# Tuning a nanobody against a PemK/MazF family toxin

The target is a type II toxin-antitoxin system PemK/MazF family toxin from an unclassified Cenarchaeum.

Target sequence: MLPFPFYDLQRRKARPAIIMSNDKYNERSEDVVAVPLTSNLWPSEYSMPVTSLDMEYGELVMDSNVRIDKVFSVEKRIISRRIGRVDKKTHTAIRKLLFAFTK

Starting nanobody, numbered sequentially along the chain: QVQLQESGGGLVQAGGSLRLSCAASGSIFDDNRMGWYRQAPGKQRELVAHSWNDGKTRYADSVKGRFTISRDNAKNTVYLQMNSLKPEDTAVYYCNAIIISAERGRAQYWGQGTQVTVSS

Modelled complex:
Amino acid sequence: MLPFPFYDLQRRKARPAIIMSNDKYNERSEDVVAVPLTSNLWPSEYSMPVTSLDMEYGELVMDSNVRIDKVFSVEKRIISRRIGRVDKKTHTAIRKLLFAFTK
Amino acid sequence: QVQLQESGGGLVQAGGSLRLSCAASGSIFDDNRMGWYRQAPGKQRELVAHSWNDGKTRYADSVKGRFTISRDNAKNTVYLQMNSLKPEDTAVYYCNAIIISAERGRAQYWGQGTQVTVSS
């Protein structure tokens, strides 16, 4: 499975996000599509708790909730840096929840 | 609805071992992750270990090499073998389950907790 990068979207107020758009789209577009991470841990059927244990490499500063229901597009140029990558099982779970969200 | 029942906690001397069990009620056919969190007095709840239903596992650095998580999928039961226990392992241990469904989204469940006390 291809790696799934984890980017910090905002250097002044670090709001990490997981890039969900595929490599073909990312290479050809000025934008990527991502799902944000928040410290708000209120559970929902369209969110996924993640911790540093769910990272293939890199570290999460704090336990987070991936908000699949807040999927968004963002310009590549404002992405400050790549923090790491979530592991394949976690990435697959997020993709499955995106599928559930759009049904 | 899934209910989680922990067992196996208790008092043990430092260097000893305990085995925790967590049984989930009902059938779980969707992808799921089961694991253990712990909370010591005055501290926040922290992840100890988890296991996906296909066997992929993760451990907190503080327990690597001492604790082993395992599953019996036929019984919907997850186990935590705790060896070489230290007083700092003293906590309430909570079972957690996350079920991932393409049809229904994510569901999360917690057990009531089981006390583990490690005396010096």

However plausible they look, the structures and binding effects described here are computed predictions, not measurements.

## 1. D31T+D54S

D31T+D54S is predicted to weaken binding greatly compared with the starting design. Originally, the binder's Asp31 in CDR1 forms a salt bridge with target Lys96, while its Asp54 in CDR2 pairs with and packs against target Lys89.

Threonine and serine are polar but neutral, so lost charge pairing is a likely cause. The mutant cannot be placed reliably on the target, which leaves its contacts unknown.

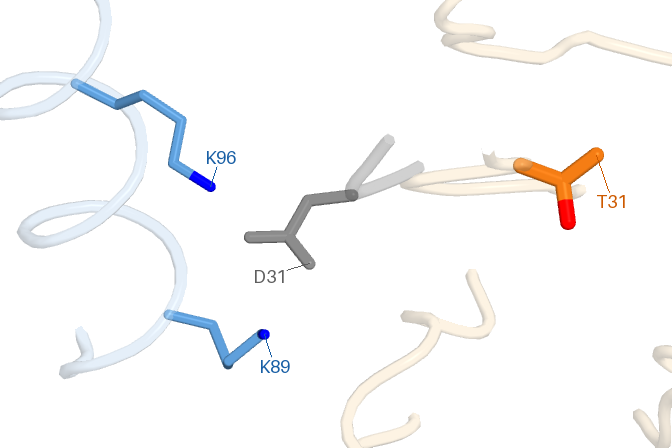
D31T overlaid on the earlier design's pose, with the old side chain in gray, the new one in orange and target Lys89 and Lys96 in blue. Dashes in these pictures mark polar contacts in a single prediction; the text goes by what most predictions agree on, which may be fewer bonds.

## 2. D31G+S101M

With D31G+S101M, predicted affinity is much lower than at the start. Glycine removes the carboxylate that pairs with target Lys96 and may loosen CDR1. Methionine puts a long side chain in CDR3, where the binder's Ser101 only grazes target Lys96, Leu97 and Ala100. Either could do harm, and no dependable bound structure emerges to tell them apart.

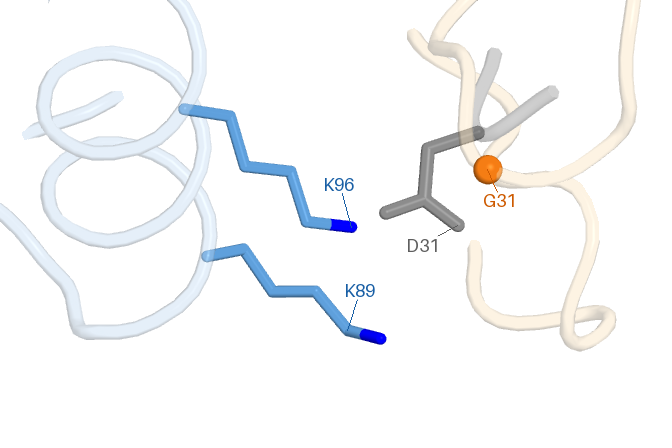
D31G, shown with target Lys89 and Lys96.

## 3. I98K+A102L

Predicted affinity is far lower for I98K+A102L. In the starting CDR3, Ile98 rests against target Pro49, and Ala102 against target Phe99. Lysine brings a charge to a nonpolar contact, and leucine needs more room than alanine. Both are plausible penalties, though the mutant's position on the target is uncertain.

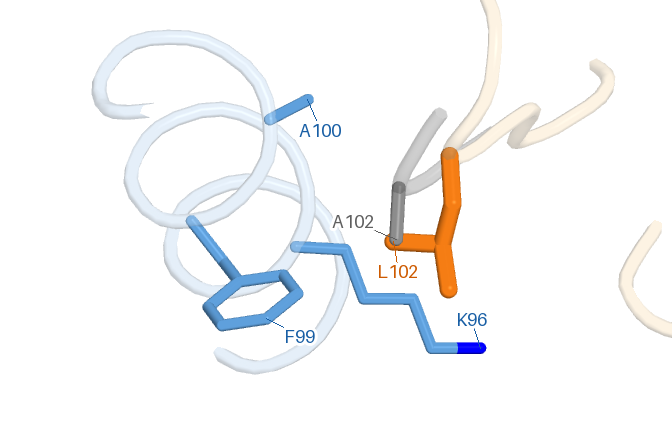
A102L beside target Lys96, Phe99 and Ala100.

## 4. W52Y+G105Y

W52Y+G105Y is predicted to weaken binding sharply. The binder's Trp52 in CDR2 lies against target Met48 and Lys89, while its Gly105 in CDR3 skims target Glu45, Tyr46, Leu97 and Ala100.

Tyrosine offers less ring surface than tryptophan, and far more bulk and less backbone freedom than glycine. Without a trustworthy model of the complex, lost packing and loop strain both remain guesses.

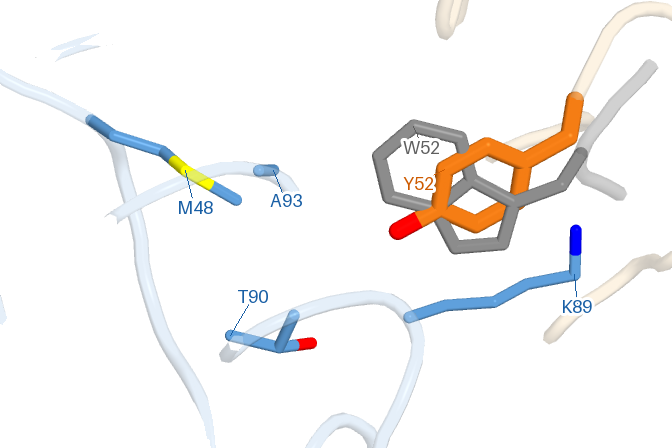
W52Y among target Met48, Lys89, Thr90 and Ala93.

## 5. A102L+G105S

For A102L+G105S, predicted affinity is much lower. Both substitutions enlarge small CDR3 residues, Ala102 next to target Phe99 and Gly105 near target Glu45 and Tyr46. The new contacts are unresolved, but the loop may fit too closely to accept these shapes. A102L also appears in mutant 3, though neither pairing isolates its effect.

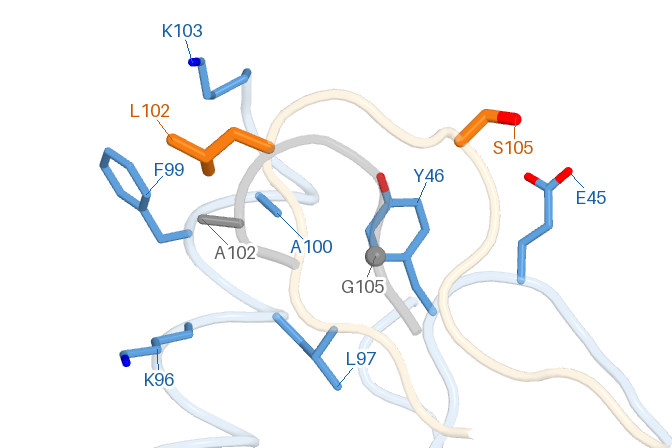
A102L+G105S with target residues including Glu45, Tyr46, Leu97 and Phe99.

## 6. R58W+G105K

R58W+G105K has far lower predicted affinity than the starting design. The binder's Arg58 in CDR2 forms a salt bridge with target Asp87, leans on target Leu53 and hydrogen-bonds to that leucine's backbone.

Tryptophan cannot supply the charge, and lysine at binder position 105 gives up glycine's compactness and flexibility. Either might explain the result, as the mutant has no well-defined binding mode to inspect.

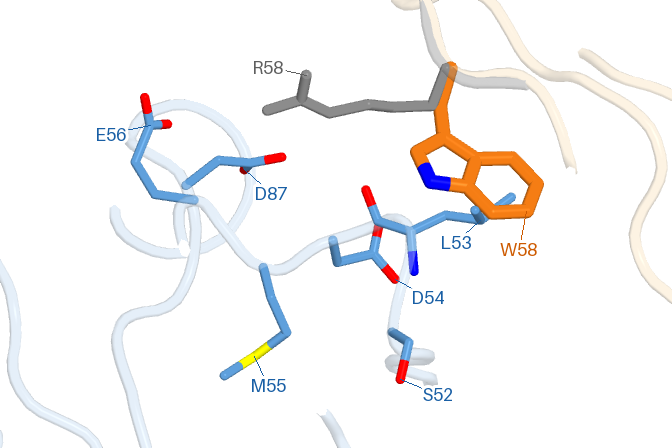
R58W overlaid on the earlier pose, near target Leu53, Asp54, Met55 and Asp87.

## 7. D31Q+R104P

D31Q+R104P is predicted to weaken binding, though less severely than the preceding mutants. Glutamine can form hydrogen bonds but lacks the charge that binder Asp31 offers target Lys96. The binder's Arg104 only brushes target Glu45, so any harm from proline might come from constraining the CDR3 backbone. The modelled complex is too uncertain to check this.

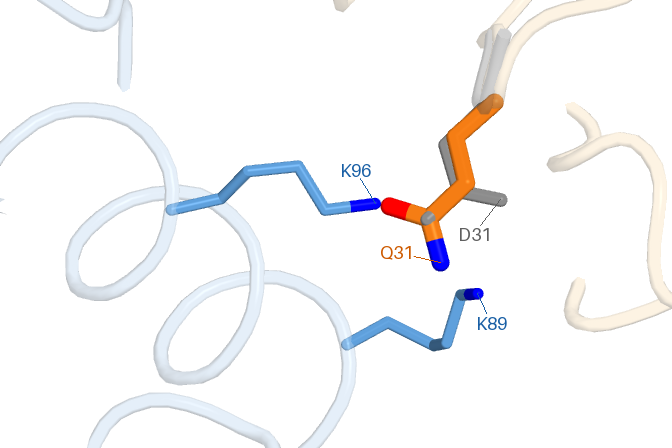
D31Q superimposed on the earlier pose, with target Lys89 and Lys96.

## 8. I98W+I100T

Predicted affinity is much lower with I98W+I100T. The starting binder's Ile98 meets target Pro49, and its Ile100 nestles against Ala93, Lys96 and Leu97 on a target helix. Tryptophan may be too large for the first site, and threonine too small and polar for the second. That reading rests on the starting contacts, since the mutant's cannot be assigned.

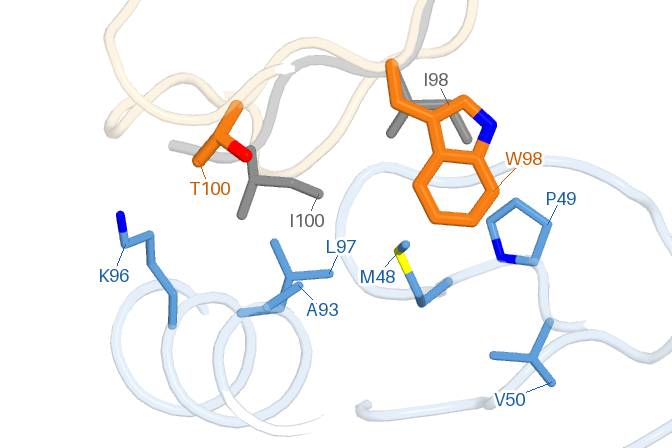
I98W+I100T overlaid on the earlier pose, with target Pro49, Ala93, Lys96 and Leu97.

## 9. W52F+I100L

W52F+I100L is predicted to weaken binding greatly. Phenylalanine remains aromatic but has less surface to offer target Met48 and Lys89. Leucine matches isoleucine in size but branches differently, which could alter the fit against target Ala93, Lys96 and Leu97.

No convincing bound arrangement emerges. Such a large drop from conservative substitutions suggests that shape matters at one or both sites.

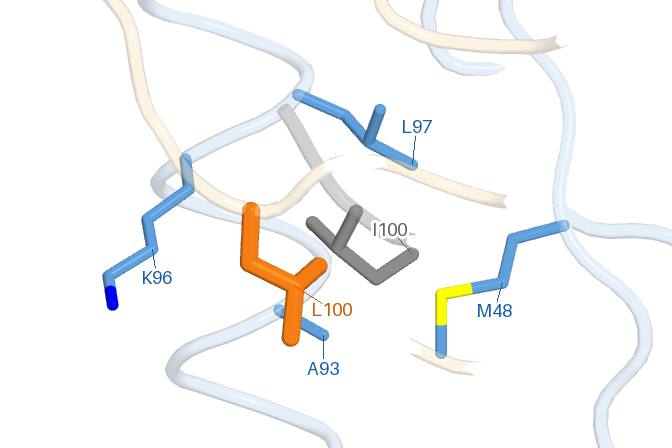
I100L with target Met48, Ala93, Lys96 and Leu97.

## 10. Y59N+I98Y

Y59N+I98Y leaves predicted affinity far lower. The binder's Tyr59 has only glancing contact with target Leu53, although its ring may help support CDR2. At binder position 98, tyrosine puts a polar-tipped ring where a compact hydrocarbon meets target Pro49.

The new geometry is unclear. Lysine, tryptophan and tyrosine have all accompanied large losses here, hinting at a preference for isoleucine, but each comes with a second substitution.

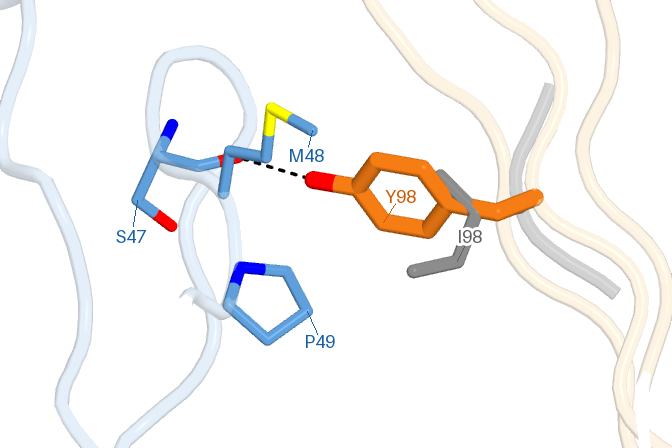
I98Y beside target Ser47, Met48 and Pro49.

## 11. R58L+A102Y

With R58L+A102Y, predicted affinity is lower, by less than for most earlier mutants. Leucine could preserve some of binder Arg58's nonpolar contact with target Leu53, but not its salt bridge to target Asp87. Tyrosine might find aromatic contact with target Phe99, offsetting some of its bulk. Neither idea can be confirmed, because the mutant's placement is unreliable.

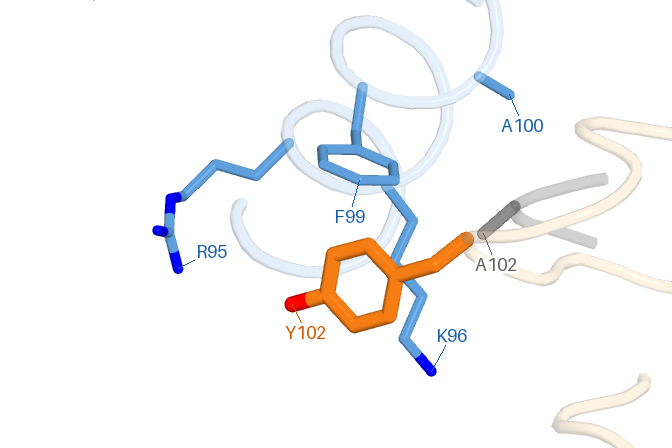
A102Y with target Arg95, Lys96, Phe99 and Ala100.

## 12. R33W+E103D

R33W+E103D is predicted to weaken binding by a wide margin. At the start, binder Arg33 in CDR1 forms a salt bridge with target Asp54, as does binder Glu103 in CDR3 with target Lys103. Tryptophan removes the positive charge, while aspartate keeps the negative one on a shorter arm. Both pairings may suffer, though the new contacts are undetermined.

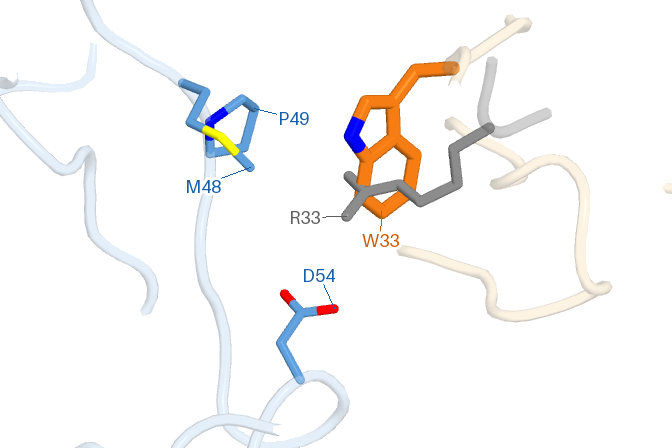
R33W near target Met48, Pro49 and Asp54.

## 13. R58K+R106Y

Predicted affinity for R58K+R106Y is much lower. Lysine retains binder Arg58's charge but may be unable to reach both target Asp87 and the backbone of target Leu53. In CDR3, Arg106 hydrogen-bonds to the target's Ser44 backbone, pairs backbone to backbone with Glu45, and lies against Glu45 and Leu97.

A rigid tyrosine ring may fit that space poorly. There is no credible pose from which to divide the blame.

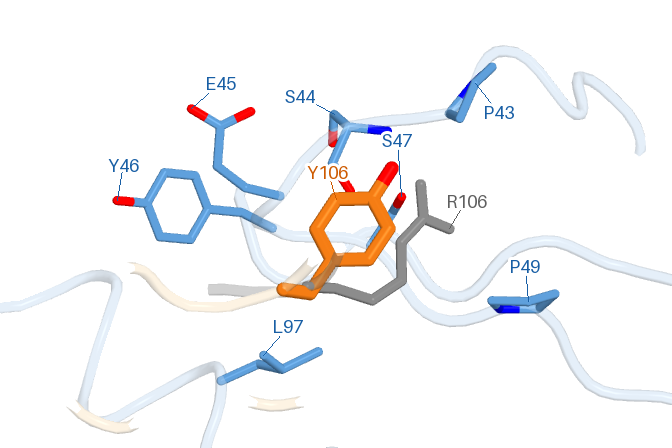
R106Y overlaid on the earlier pose, with target Ser44, Glu45, Pro49 and Leu97.

## 14. K56Y+R58Y

K56Y+R58Y is predicted to weaken binding severely, so the starting sequence remains the best design so far. The binder's Lys56 rests against target Asp87, the same residue that pairs with its Arg58. The tyrosines remove positive charge near that acid and may crowd CDR2, although how this mutant would sit is unresolved.

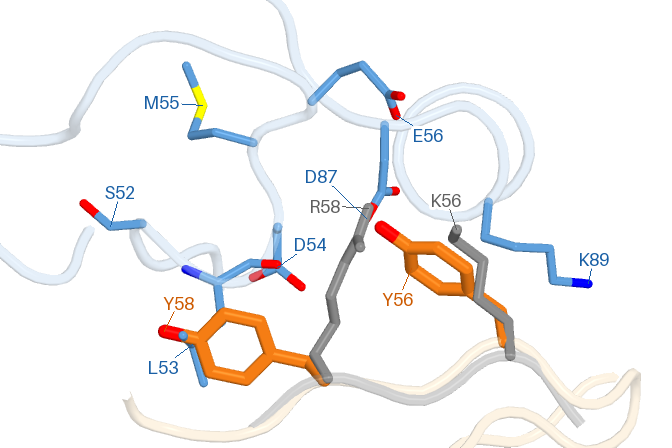
K56Y+R58Y superimposed on the earlier pose, with target Leu53, Asp87 and Lys89.

## 15. K56I+A102T

With K56I+A102T, predicted affinity is higher, making this the best design so far. The binder's Thr102 keeps alanine's contact with target Phe99 and adds a hydrogen bond from its backbone to target Lys103. Its Ile56 gives up lysine's contact with target Asp87 and only grazes target Lys89.

Other contacts shift too. Binder Leu47 gains packing with target Thr51, binder Ile98 reaches target Met48, and binder Gly105 forms a backbone-to-backbone hydrogen bond with target Tyr46. In exchange, binder Trp52 leaves target Met48, binder Asp54 stops packing against target Lys89, and binder Arg58 loses its hydrogen bond to target Leu53.

Threonine's modest size may help CDR3 settle against the target, but neither substitution is tested alone. Both are carried forward.

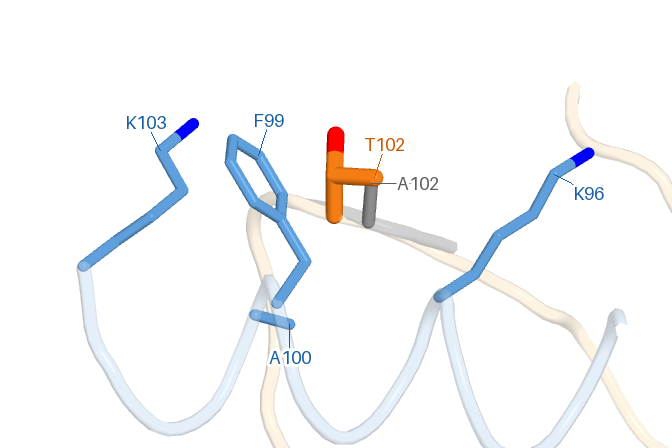
A102T with target Lys96, Phe99, Ala100 and Lys103.

## 16. R33K+A107M

Adding R33K+A107M to mutant 15 is predicted to strengthen binding. The binder's Lys33 preserves the salt bridge to target Asp54, which the tryptophan of mutant 12 could not form, suggesting that positive charge is what this site needs. In CDR3, Ala107 sits against target Leu97, whereas Met107 has no lasting contact with the target.

Elsewhere, binder Asp54 regains its packing with target Lys89, binder Ile100 meets target Met48, and binder Arg106 picks up a hydrogen bond to the target's Ser44 backbone. Binder Leu47 parts from target Thr51, and hydrogen bonds disappear between binder His50 and target Asp54 and between binder Gly105 and target Tyr46.

These trades do not clearly explain the gain. Both substitutions join the best design so far.

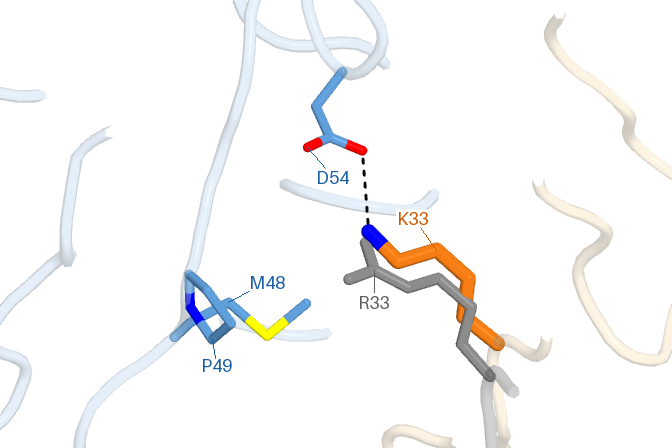
R33K beside target Met48, Pro49 and Asp54.

## 17. R58Y+S101R

R58Y+S101R has far lower predicted affinity than mutant 16, which remains the best design so far. Tyrosine cannot reproduce binder Arg58's salt bridge with target Asp87, even if it could still lean on target Leu53. Arginine adds bulk and charge where binder Ser101 lightly touches the nonpolar target residues Leu97 and Ala100.

The mutant's contacts are unknown, but repeated losses when Arg58 is replaced, even by lysine, suggest that both its charge and its shape matter.

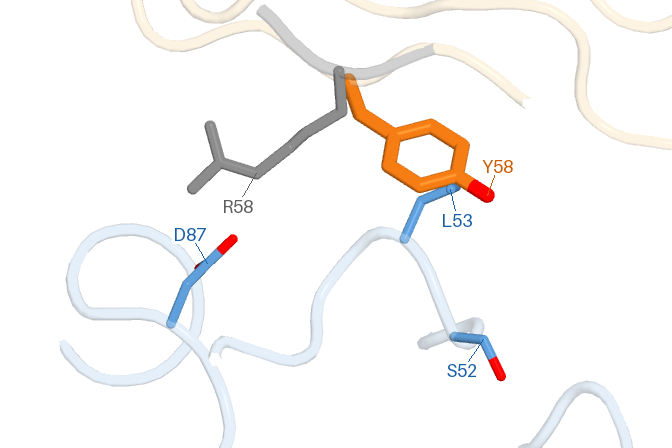
R58Y overlaid on the earlier pose, with target Ser52, Leu53 and Asp87.

## 18. I56S+R106A

I56S+R106A is predicted to strengthen binding relative to mutant 16, and both substitutions are kept. In that parent, binder Ile56 has come to rest against target Lys89, which Ser56 only brushes.

The binder's Ala106 loses arginine's hydrogen bonds to the backbones of target Ser44 and Ser47, along with its packing against Met48 and Pro49. It retains the backbone pairing with target Glu45 and the packing against Glu45 and Leu97. Meanwhile, binder Leu47 returns to target Thr51 and binder Arg58 gains a hydrogen bond to the target's Met55 backbone, while binder Ile98 and Ile100 lose touch with target Met48.

The contacts alone do not account for the improvement. Position 106 may work mainly through its backbone, which alanine can hold in place without tyrosine's bulk or the cost of immobilizing a long arginine.

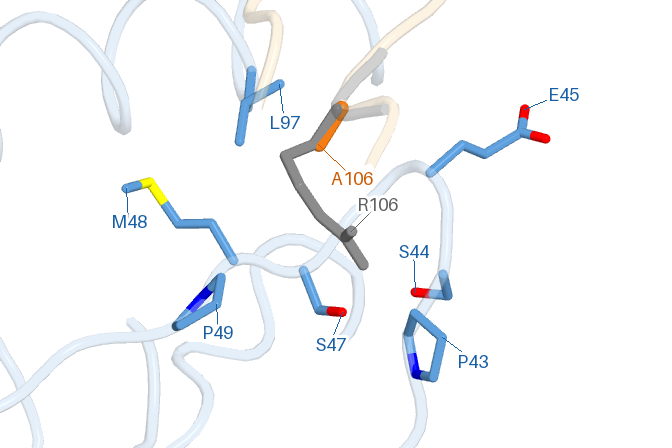
R106A with target Ser44, Glu45, Ser47, Met48, Pro49 and Leu97.

## The best design and what this target wants

Mutant 18 is the best overall. It carries R33K+K56S+A102T+R106A+A107M relative to the start, and its predicted affinity is much higher, with a confidently modelled interface.

Final sequence: QVQLQESGGGLVQAGGSLRLSCAASGSIFDDNKMGWYRQAPGKQRELVAHSWNDGSTRYADSVKGRFTISRDNAKNTVYLQMNSLKPEDTAVYYCNAIIISTERGAMQYWGQGTQVTVSS

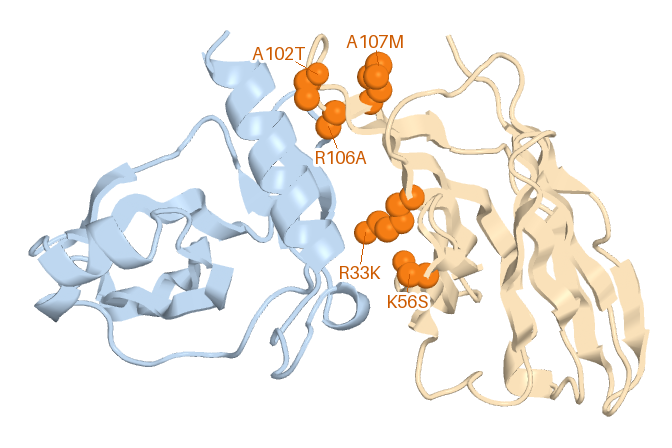
The final complex, with the target in pale blue, the binder in pale orange and side chains that differ from the start as orange spheres.

Every mutant changes two residues, so preferences at single positions are inferences. With that limit, the predictions favor matching the target's charges. That means acidic binder residues at Asp31 and Glu103 for target Lys96 and Lys103, and a positive residue at binder position 33 for target Asp54. At binder position 58 they favor arginine specifically, which pairs with target Asp87 while hydrogen-bonding to the backbones of target Leu53 and Met55.

They also favor keeping the shapes of the main packing residues: binder Ile98 on target Pro49, binder Ile100 on target Ala93, Lys96 and Leu97, and binder Trp52, alongside its neighbor Asp54, on target Lys89. The binder's His50 and framework Leu47 cover target Leu53, though neither is varied.

Small side chains fare well at several other binder sites. Thr102 fits against target Lys96 and Phe99, Ala106 maintains the backbone pairing with target Glu45, and Ser56 appears to need little contact at all. The predictions argue against removing the paired charges, replacing Gly105, reshaping Trp52, Ile98 or Ile100, and putting large aromatic rings at binder positions 56, 58, 102 or 106.